# Antibody Fv replacements against a bacterial cyclophilin TM1367-like domain-containing protein

Target sequence: MSVREIQIKIKNIIVDAQLNETKTAEAIWQKLPIKSTVKTWGEEIYFSIPVKEELENPVEVVKLGDLGYWPPGEAFCIFFGKTPVSTNSEIKPASAVTIVGKIKGPLDLFKNIFDGEEIIIDKK

Starting Fv, with heavy (HC) and light (LC) chains each numbered sequentially: VH: QVQLVQSGAEVKKPGASVKVSCKASGYTFTKHYIHWVRQAPGQGLEWMGWINPNSGETNYAQKFQGRVTMTRDTSISTAYMELSRLRSDDTAVYYCARFPFNPPLSSSYYLDYWGQGTLVTVSS VL: DIQMTQSPSSLSASVGDRVTITCRASQSIRRAVNWYQQKPGKAPKLLIYAASNLQSGVPSRFSGSGSGTDFTLTISSLQPEDFATYYCQQLLVTPPTFGQGTKVEIK

Folding the sequences together gives this model.
């Protein structure tokens, strides 16, 4: 079980999450704290991070609350619902991602986040 | 210049099927999704589904699940929509439209180019 | 599903008038609203995307505004070619949904 607990802060929202044991998650952990600017895509938030990794156990379908790493944008991703390319039964990112962790709090808090808002992720 | 050219008007009897084609030009066909939208006479626009021309993956509106099939032939840059077990209330103009999908450069939320429409009339 | 409600359903206006059409989403869609123009017998044409971005080739008299649930399309000085039906649409999540349309007619 991973002990890498993090907090995600956007606007007045603070949400707990946990990074997993992937090499990508380790690389992210070593770069914390990370400050960036949010982009949204459906019910996904993503932002550039100072981590450059290739895909690790790539997936094209994610679960609600997953945290992903998306190499094309060198981006940390938060999946809190469906994207514009999701199907009726599956949440789909733009292209394959590495799953790096999971949100440990309410996901509805992300529904009012707009492009351009500052996000900070740090060790808890 | 992006262009979507659809097959001609069709007259069908109740219970039959119709297959409408949509030929794309002016862009790389497999890079962008195709949506199908219909419009009954004097009515608004109704979304039917999308196809990803690259993978062949589809997503259908619940109302049409079980009656609609969306396919494509990438060798001729053409998308198809087939609607079976036609009823008189399926009389409509059927449009194909492009959903630009250009990661990591774009997080698109719109249908930028539309075909000219195909009138399908269902009458006994 | 996200409901998109347009107002008014129709209006009559003269060349040169300022025209405002509103659209309300049943839940927040942030800025993921698009506006289309449709003339009789023609396909819809994208005017505005992501609430306020003008599509290439669309005259600057068209503008869009809003975020969250309330959105507005404005035509600053109506021209003869602007008499058409206008639709808002969300494509934040599946299924994409359209407003019922607003018909702009010559007075």
């Amino acid at each position: 079980m991973s002990v890498r607990e993090i907090q995600i802060k956007i606007k007045n929202i603070i949400v707990d999450a946990q990074l997993n044991e992937t090499k990508t998650a380790e690389a992210i952990w070593q770069k914390l704290p990370i400050k960036s600017t949010v982009k949204t895509w459906g019910e996904e938030i993503y932002f550039s991070i100072p981590v450059k990794e290739e895909l690790e156990n790539p997936v094209e379908v994610v679960k609600l609350g997953d945290l992903g790493y998306w190499p094309p944008g060198e981006a940390f991703c938060i999946f809190f619902g469906k994207t514009p390319v999701s199907t009726n039964s599956e949440i789909k990112p733009a292209s394959a991602v590495t799953i790096v962790g999971k949100i440990k709090g309410p996901l509805d808090l992300f529904k009012n986040i707009f492009d351009g808002e500052e996000i900070i992720i740090d060790k808890k | 210049q992006v262009q979507l050219v659809q097959s001609g008007a069709e007259v069908k009897k109740p219970g039959a099927s119709v297959k409408v084609s949509c030929k794309a030009s002016g862009y790389t066909f497999t890079k962008h999704y195709i949506h199908w939208v219909r419009q009954a006479p004097g009515q608004g626009l109704e979304w039917m589904g999308w196809i990803n021309p690259n993978s062949g993956e589809t997503n259908y509106a619940q109302k049409f699940q079980g009656r609609v099939t969306m396919t494509r032939d990438t060798s001729i840059s053409t998308a198809y929509m087939e609607l079976s077990r036609l009823r008189s209330d399926d009389t409509a103009v059927y449009y194909c439209a492009r959903f630009p999908f250009n990661p990591p450069l774009s997080s698109s939320y719109y249908l930028d180019y539309w075909g000219q429409g195909t009138l399908v009339t269902v009458s006994s | 599903d996200i409901q998109m409600t347009q107002s008014p359903s129709s209006l009559s206006a003269s060349v040169g008038d300022r025209v405002t059409i509103t659209c309300r989403a049943s839940q927040s869609i942030r800025r993921a609203v698009n506006w289309y123009q449709q003339k009789p017998g023609k396909a819809p044409k994208l005017l505005i995307y992501a609430a306020s971005n003008l599509q290439s080739g669309v005259p600057s008299r068209f503008s869009g505004s809003g975020s969250g649930t309330d959105f507005t399309l404005t035509i600053s000085s109506l021209q003869p070619e602007d008499f058409a039906t206008y639709y808002c649409q969300q494509l934040l999540v599946t299924p994409p949904t359209f407003g019922q349309g607003t018909k702009v007619e010559i007075k």

Every structure and binding outcome here was predicted by computation, and nothing was measured.

## HC E57T + LC R30G

This mutant ranked far worse than the starting design. HC Glu57 in CDR-H2 had formed a salt bridge with target Lys92. LC Arg30 in CDR-L1 had lain against target Thr40 and Phe114 and hydrogen-bonded to the backbone of Gly42 and Ile113. No reliable pose emerged, plausibly because both charges and their reach were gone.

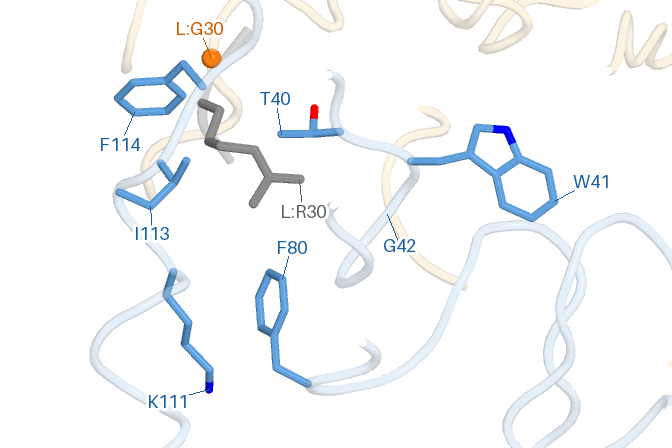
LC R30G near target Thr40, Gly42 and Phe114, with the old side chain gray, the new one orange and target residues blue. Dashes in these pictures mark polar contacts in a single prediction; the text goes by what most predictions agree on, which may be fewer bonds.

## HC W50I + LC R30Y + LC T94E

Predicted binding was much weaker, and the pose was uncertain. HC Trp50 in CDR-H2 had covered target Val85 and Thr87, a surface that isoleucine may be too small to span. Tyrosine lacked LC Arg30's several hydrogen-bond donors, while glutamate added charge at a peripheral CDR-L3 position.

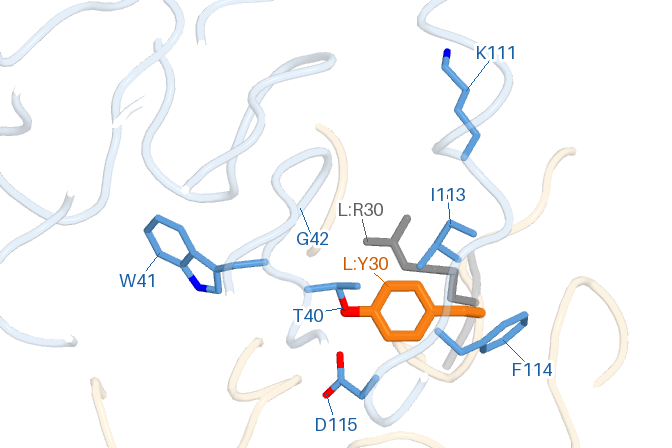
LC R30Y near target Thr40, Gly42 and Phe114, with the mutant laid onto the earlier pose.

## HC Y33F + HC P100L

The pair was predicted to be beneficial and was kept. HC Phe33 in CDR-H1 rested on target Val85 as tyrosine had, so the hydroxyl appeared dispensable. HC position 100 made no lasting target contact either way. Further along CDR-H3, however, HC Pro104 and Ser107 gained contacts with target Lys39, and HC Pro104 also reached Gly73. Removing a proline may have let the loop settle differently.

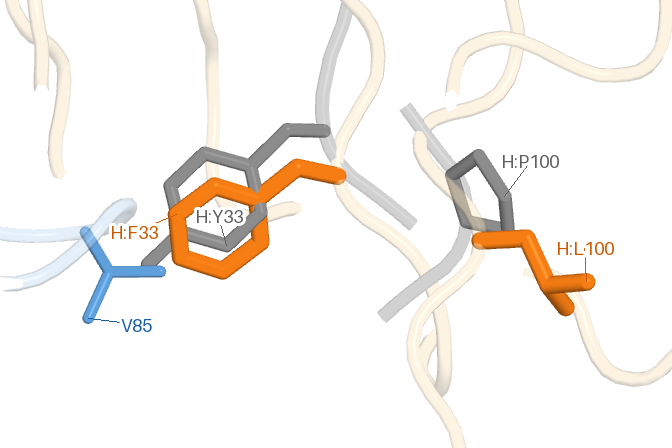
HC Y33F + HC P100L with target Val85.

## HC F101L + HC S107F

These CDR-H3 replacements came out far behind the best design so far in the prediction. HC Leu101 still touched target Trp41 and Ala94. HC Phe107 gave up serine's hydrogen bond to target Asp115 and lay against Trp41, Tyr46, Trp70 and Ala94, while HC Pro104 lost its hold on target Lys39, Trp70 and Gly73. The added ring seems to have rearranged the loop at a net cost.

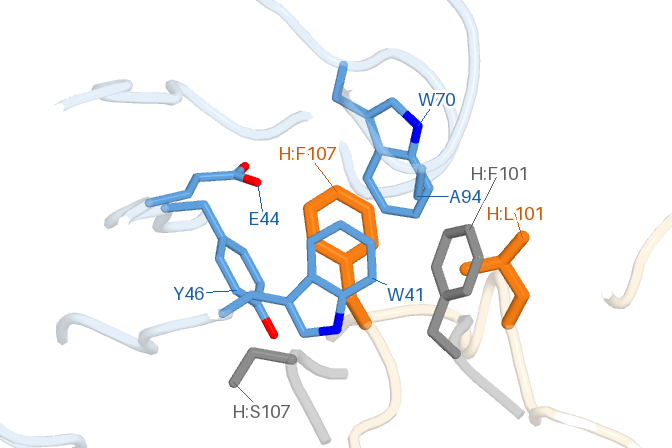
HC F101L + HC S107F near target Trp41, Tyr46 and Trp70, with the old binder laid onto the new pose.

## HC P104N + LC R31L + LC L92A

Predicted affinity was higher, and all three replacements were carried forward. HC Asn104 only grazed target Lys39, giving up proline's contacts with Trp70, Pro72 and Gly73. Meanwhile HC Pro103 gained a backbone hydrogen bond to target Tyr46, HC Ser106 met Asp115, and HC Ser107 bonded to Thr40.

LC Leu31 in CDR-L1 kept arginine's contact with target Phe114, a natural partner for a nonpolar side chain. LC Ala92 in CDR-L3 only brushed target Gly42, where leucine had packed. A reseated CDR-H3 may have outweighed the losses, but no single replacement could be credited.

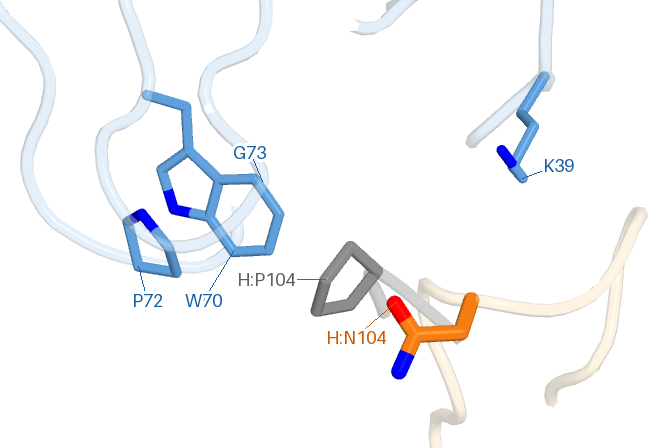
HC P104N with target Lys39, Trp70, Pro72 and Gly73.

## HC S107T + LC S28V

The mutant ranked far worse and could not be placed confidently. HC Ser107 had hydrogen-bonded to target Thr40 and Asp115, whereas LC Ser28 in CDR-L1 had scarcely reached Phe114. Threonine retains a hydroxyl, but its extra methyl may have disturbed a tight polar site.

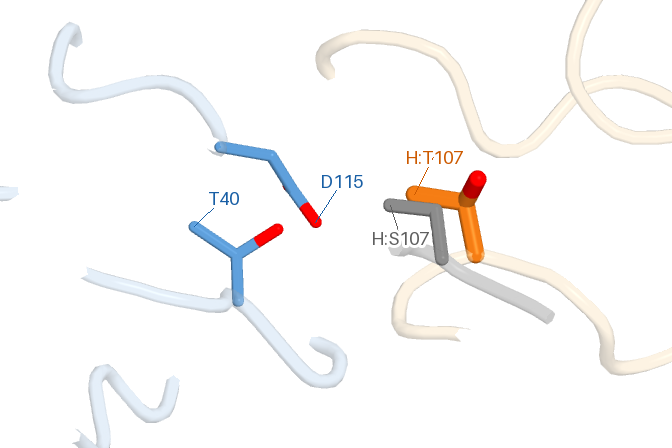
HC S107T with target Thr40 and Asp115.

## HC W50Q + HC N59T + HC Y109S

Together these were predicted to be deleterious. HC Gln50 barely reached target Val85, which tryptophan had covered. HC Thr59 in CDR-H2 stayed on target Thr87 but lost the backbone bond to Asn88. In CDR-H3, HC Ser109 traded tyrosine's packing on target Trp41 and Pro84 for a hydrogen bond to Trp41, and HC Ser107 let go of Asp115. New contacts from HC Phe99 apparently could not compensate for the missing rings.

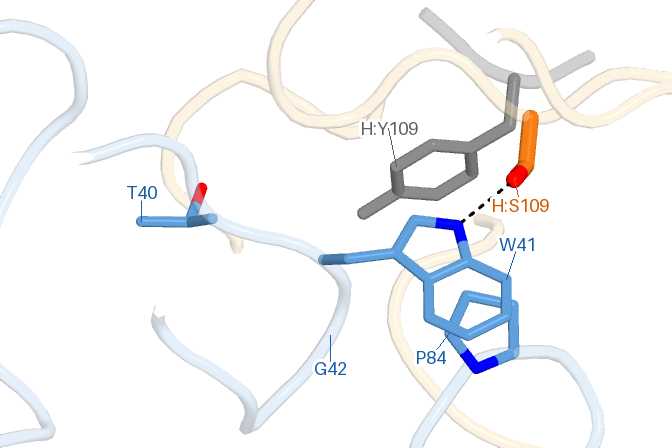
HC Y109S with target Trp41, Gly42 and Pro84.

## HC E57D + LC A92F

Predicted affinity was much lower. HC Asp57 preserved the salt bridge to target Lys92 but lost glutamate's packing on Thr87 and Lys92. LC Phe92 pressed against target Gly42, and LC Arg30 gained backbone bonds. A shorter acid or a crowded CDR-L3 could be responsible, though the contacts hardly explained so large a drop.

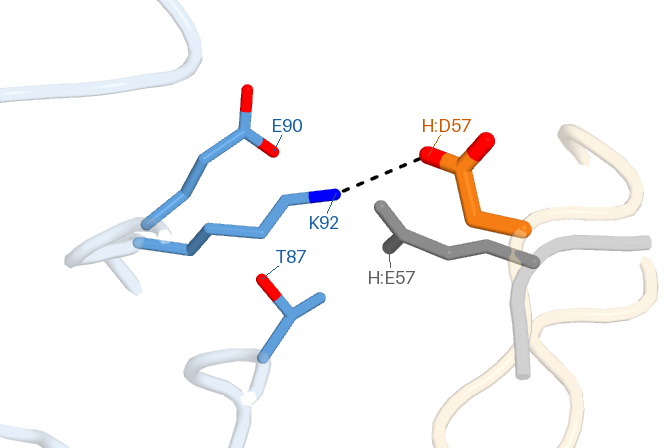
HC E57D with target Thr87, Glu90 and Lys92.

## HC F101H + HC S106R

This mutant fell far behind in the prediction, with no dependable pose. HC Phe101 had sat on target Trp41 and Ala94, a nonpolar patch probably less suited to histidine. Arginine at HC 106 might have paired with neighboring target Asp115, but no such benefit was evident.

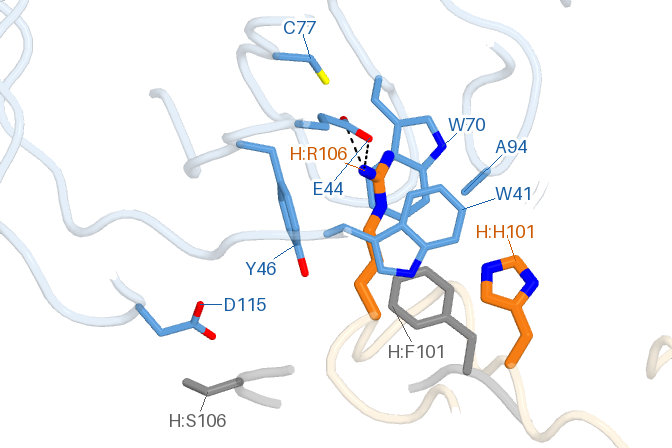
HC F101H + HC S106R near target Trp41, Ala94 and Asp115.

## HC F33I + HC F101R

Binding was predicted to be far weaker, and the placement was unresolved. Isoleucine removed the flat ring lying on target Val85. Arginine put a charge where HC Phe101 had met target Trp41 and Ala94, and burying it there would probably be costly.

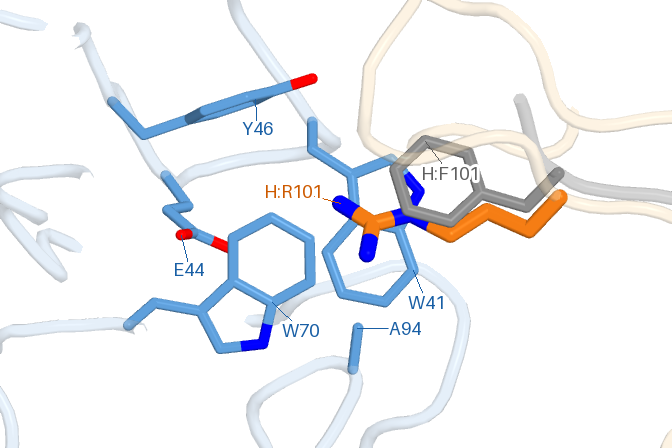
HC F101R near target Trp41, Trp70 and Ala94.

## HC P103W + LC R30F

The combination ranked far worse. HC Trp103 in CDR-H3 kept proline's contacts with target Tyr46 and Trp70 and extended to Pro72 and Gly73. LC Phe30 stayed on target Thr40 and reached Phe80, Lys111 and Ile113, but lost the Gly42 hydrogen bond and the Phe114 contact. Broader packing seemingly could not replace arginine's bonding or proline's rigidity.

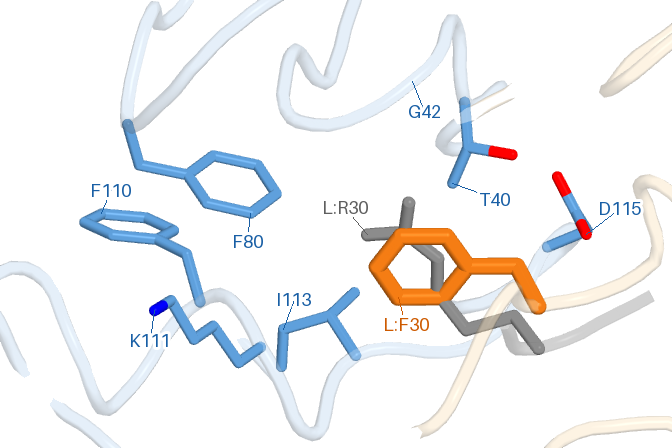
LC R30F with target Thr40, Phe80, Lys111 and Ile113.

## LC L91M + LC T94S

These CDR-L3 replacements came out ahead in the prediction and were retained. LC Met91 skimmed target Pro84 just as leucine had. LC Ser94 made no persistent contact, where threonine had lightly touched target Thr83, Ser86 and Asn88. The contacts did not explain the gain.

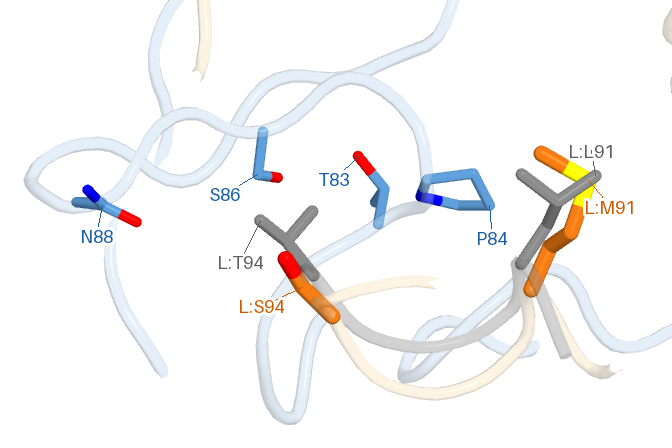
LC L91M + LC T94S near target Thr83, Pro84, Ser86 and Asn88.

## HC L105I + LC R30H

The pair was predicted to be strongly deleterious and gave no trustworthy pose. HC Leu105 in CDR-H3 had been only marginally in touch with target Lys39 and Tyr46. The likelier cause was LC His30, shorter than arginine, mostly uncharged and perhaps unable to reach the target Gly42 backbone.

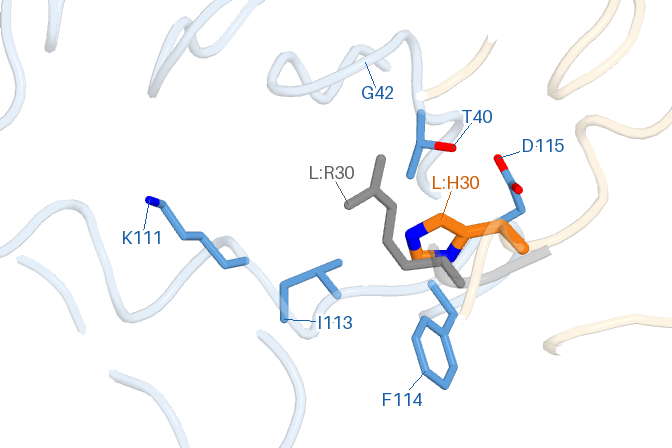
LC R30H near target Thr40, Gly42 and Phe114.

## HC F99V + HC S106H

Predicted affinity fell sharply, and the binding mode was unclear. HC Phe99 in CDR-H3 had rested on target Pro84, and HC Ser106 on Asp115. Valine may have left a gap over the proline, while histidine may have been too bulky for serine's place.

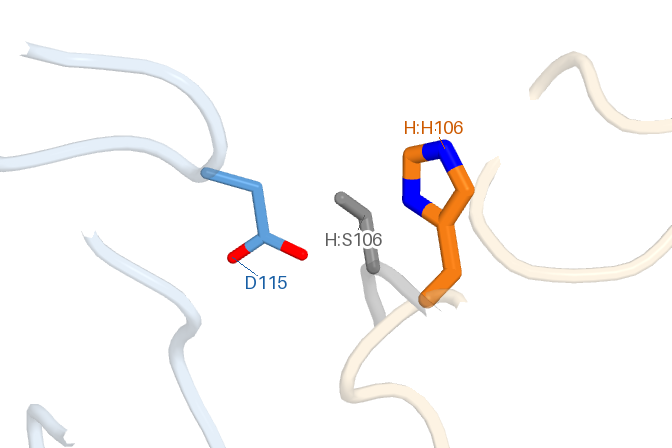
HC S106H with target Asp115.

## HC N59D + HC F101W + HC N104P

This mutant ranked far below the best design so far. HC Asp59 packed on target Thr87, where asparagine had by then made only light contact. HC Trp101 added target Trp70 to its partners, and the restored HC Pro104 regained Lys39 and Gly73. However, HC Ser107 lost its bond to target Thr40 and its backbone bond to Asp115, suggesting that CDR-H3 had shifted unfavorably.

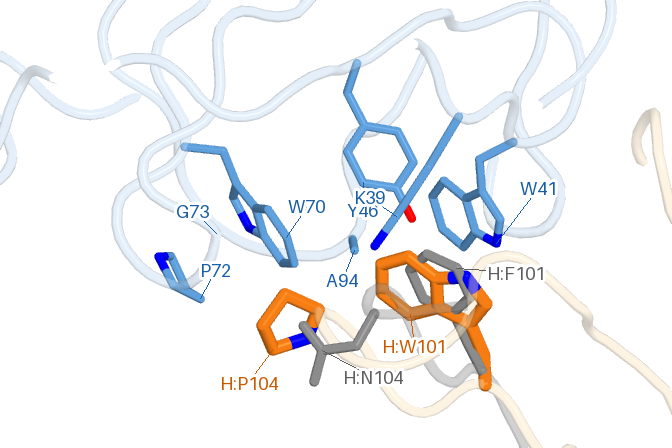
HC F101W + HC N104P near target Lys39, Trp41, Trp70 and Gly73.

## HC W50E + HC P103A + LC L31E

Modelled binding was far weaker, without a convincing pose. Glutamates replaced HC Trp50 on target Val85 and LC Leu31 on Phe114 and Asp115, probably bringing charge onto nonpolar surfaces and close to another acid. Alanine removed the HC Pro103 ring that had fitted against target Tyr46 and Trp70.

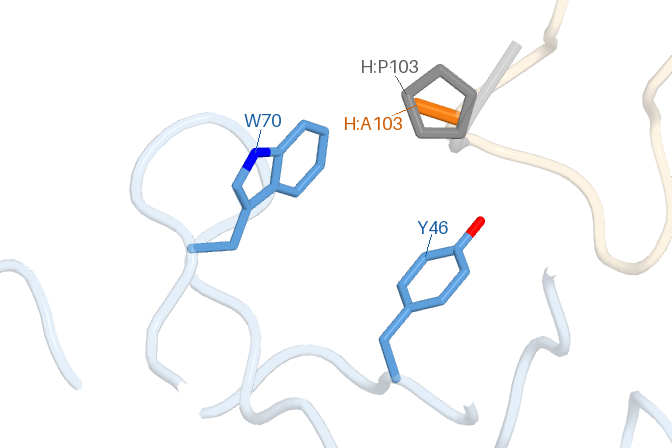
HC P103A near target Tyr46 and Trp70, with the mutant laid onto the earlier pose.

## The final design and what the predictions favor

The best design overall carried HC Y33F + P100L + P104N and LC R31L + L91M + L92A + T94S. It ranked far better than the start, with a confidently predicted interface.

Final sequence: VH: QVQLVQSGAEVKKPGASVKVSCKASGYTFTKHFIHWVRQAPGQGLEWMGWINPNSGETNYAQKFQGRVTMTRDTSISTAYMELSRLRSDDTAVYYCARFLFNPNLSSSYYLDYWGQGTLVTVSS VL: DIQMTQSPSSLSASVGDRVTITCRASQSIRLAVNWYQQKPGKAPKLLIYAASNLQSGVPSRFSGSGSGTDFTLTISSLQPEDFATYYCQQMAVSPPTFGQGTKVEIK

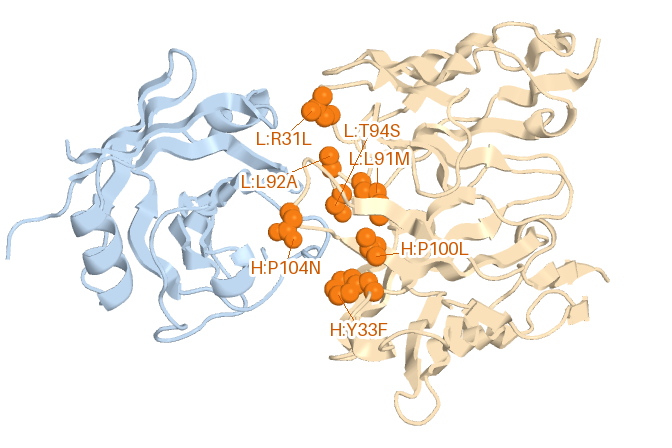
The whole final complex, with the target pale blue, the binder pale orange and changed side chains as orange spheres.

Because replacements always came in groups, the preferences at single positions remain inferences. The predictions favor aromatic cover on the target's nonpolar patches: HC Phe33 and Trp50 on Val85, HC Phe99 and Tyr109 on Pro84, and HC Phe101 on Trp41 and Ala94. Compact HC Pro103 suits target Tyr46 and Trp70, and nonpolar LC Leu31 suits target Phe114.

They also favor precise polar partners: LC Arg30 for the target Gly42 backbone, HC Glu57 for target Lys92, and small serines at HC 106 and 107 beside target Asp115, the latter also bonding to Thr40.

The predictions argue against charge on the nonpolar patches, shrinking the rings that cover them, and extra bulk at HC 101, 103, 106 or 107. Every mutant that replaced LC Arg30 or HC Phe101 ranked far worse, even when it touched more of the target.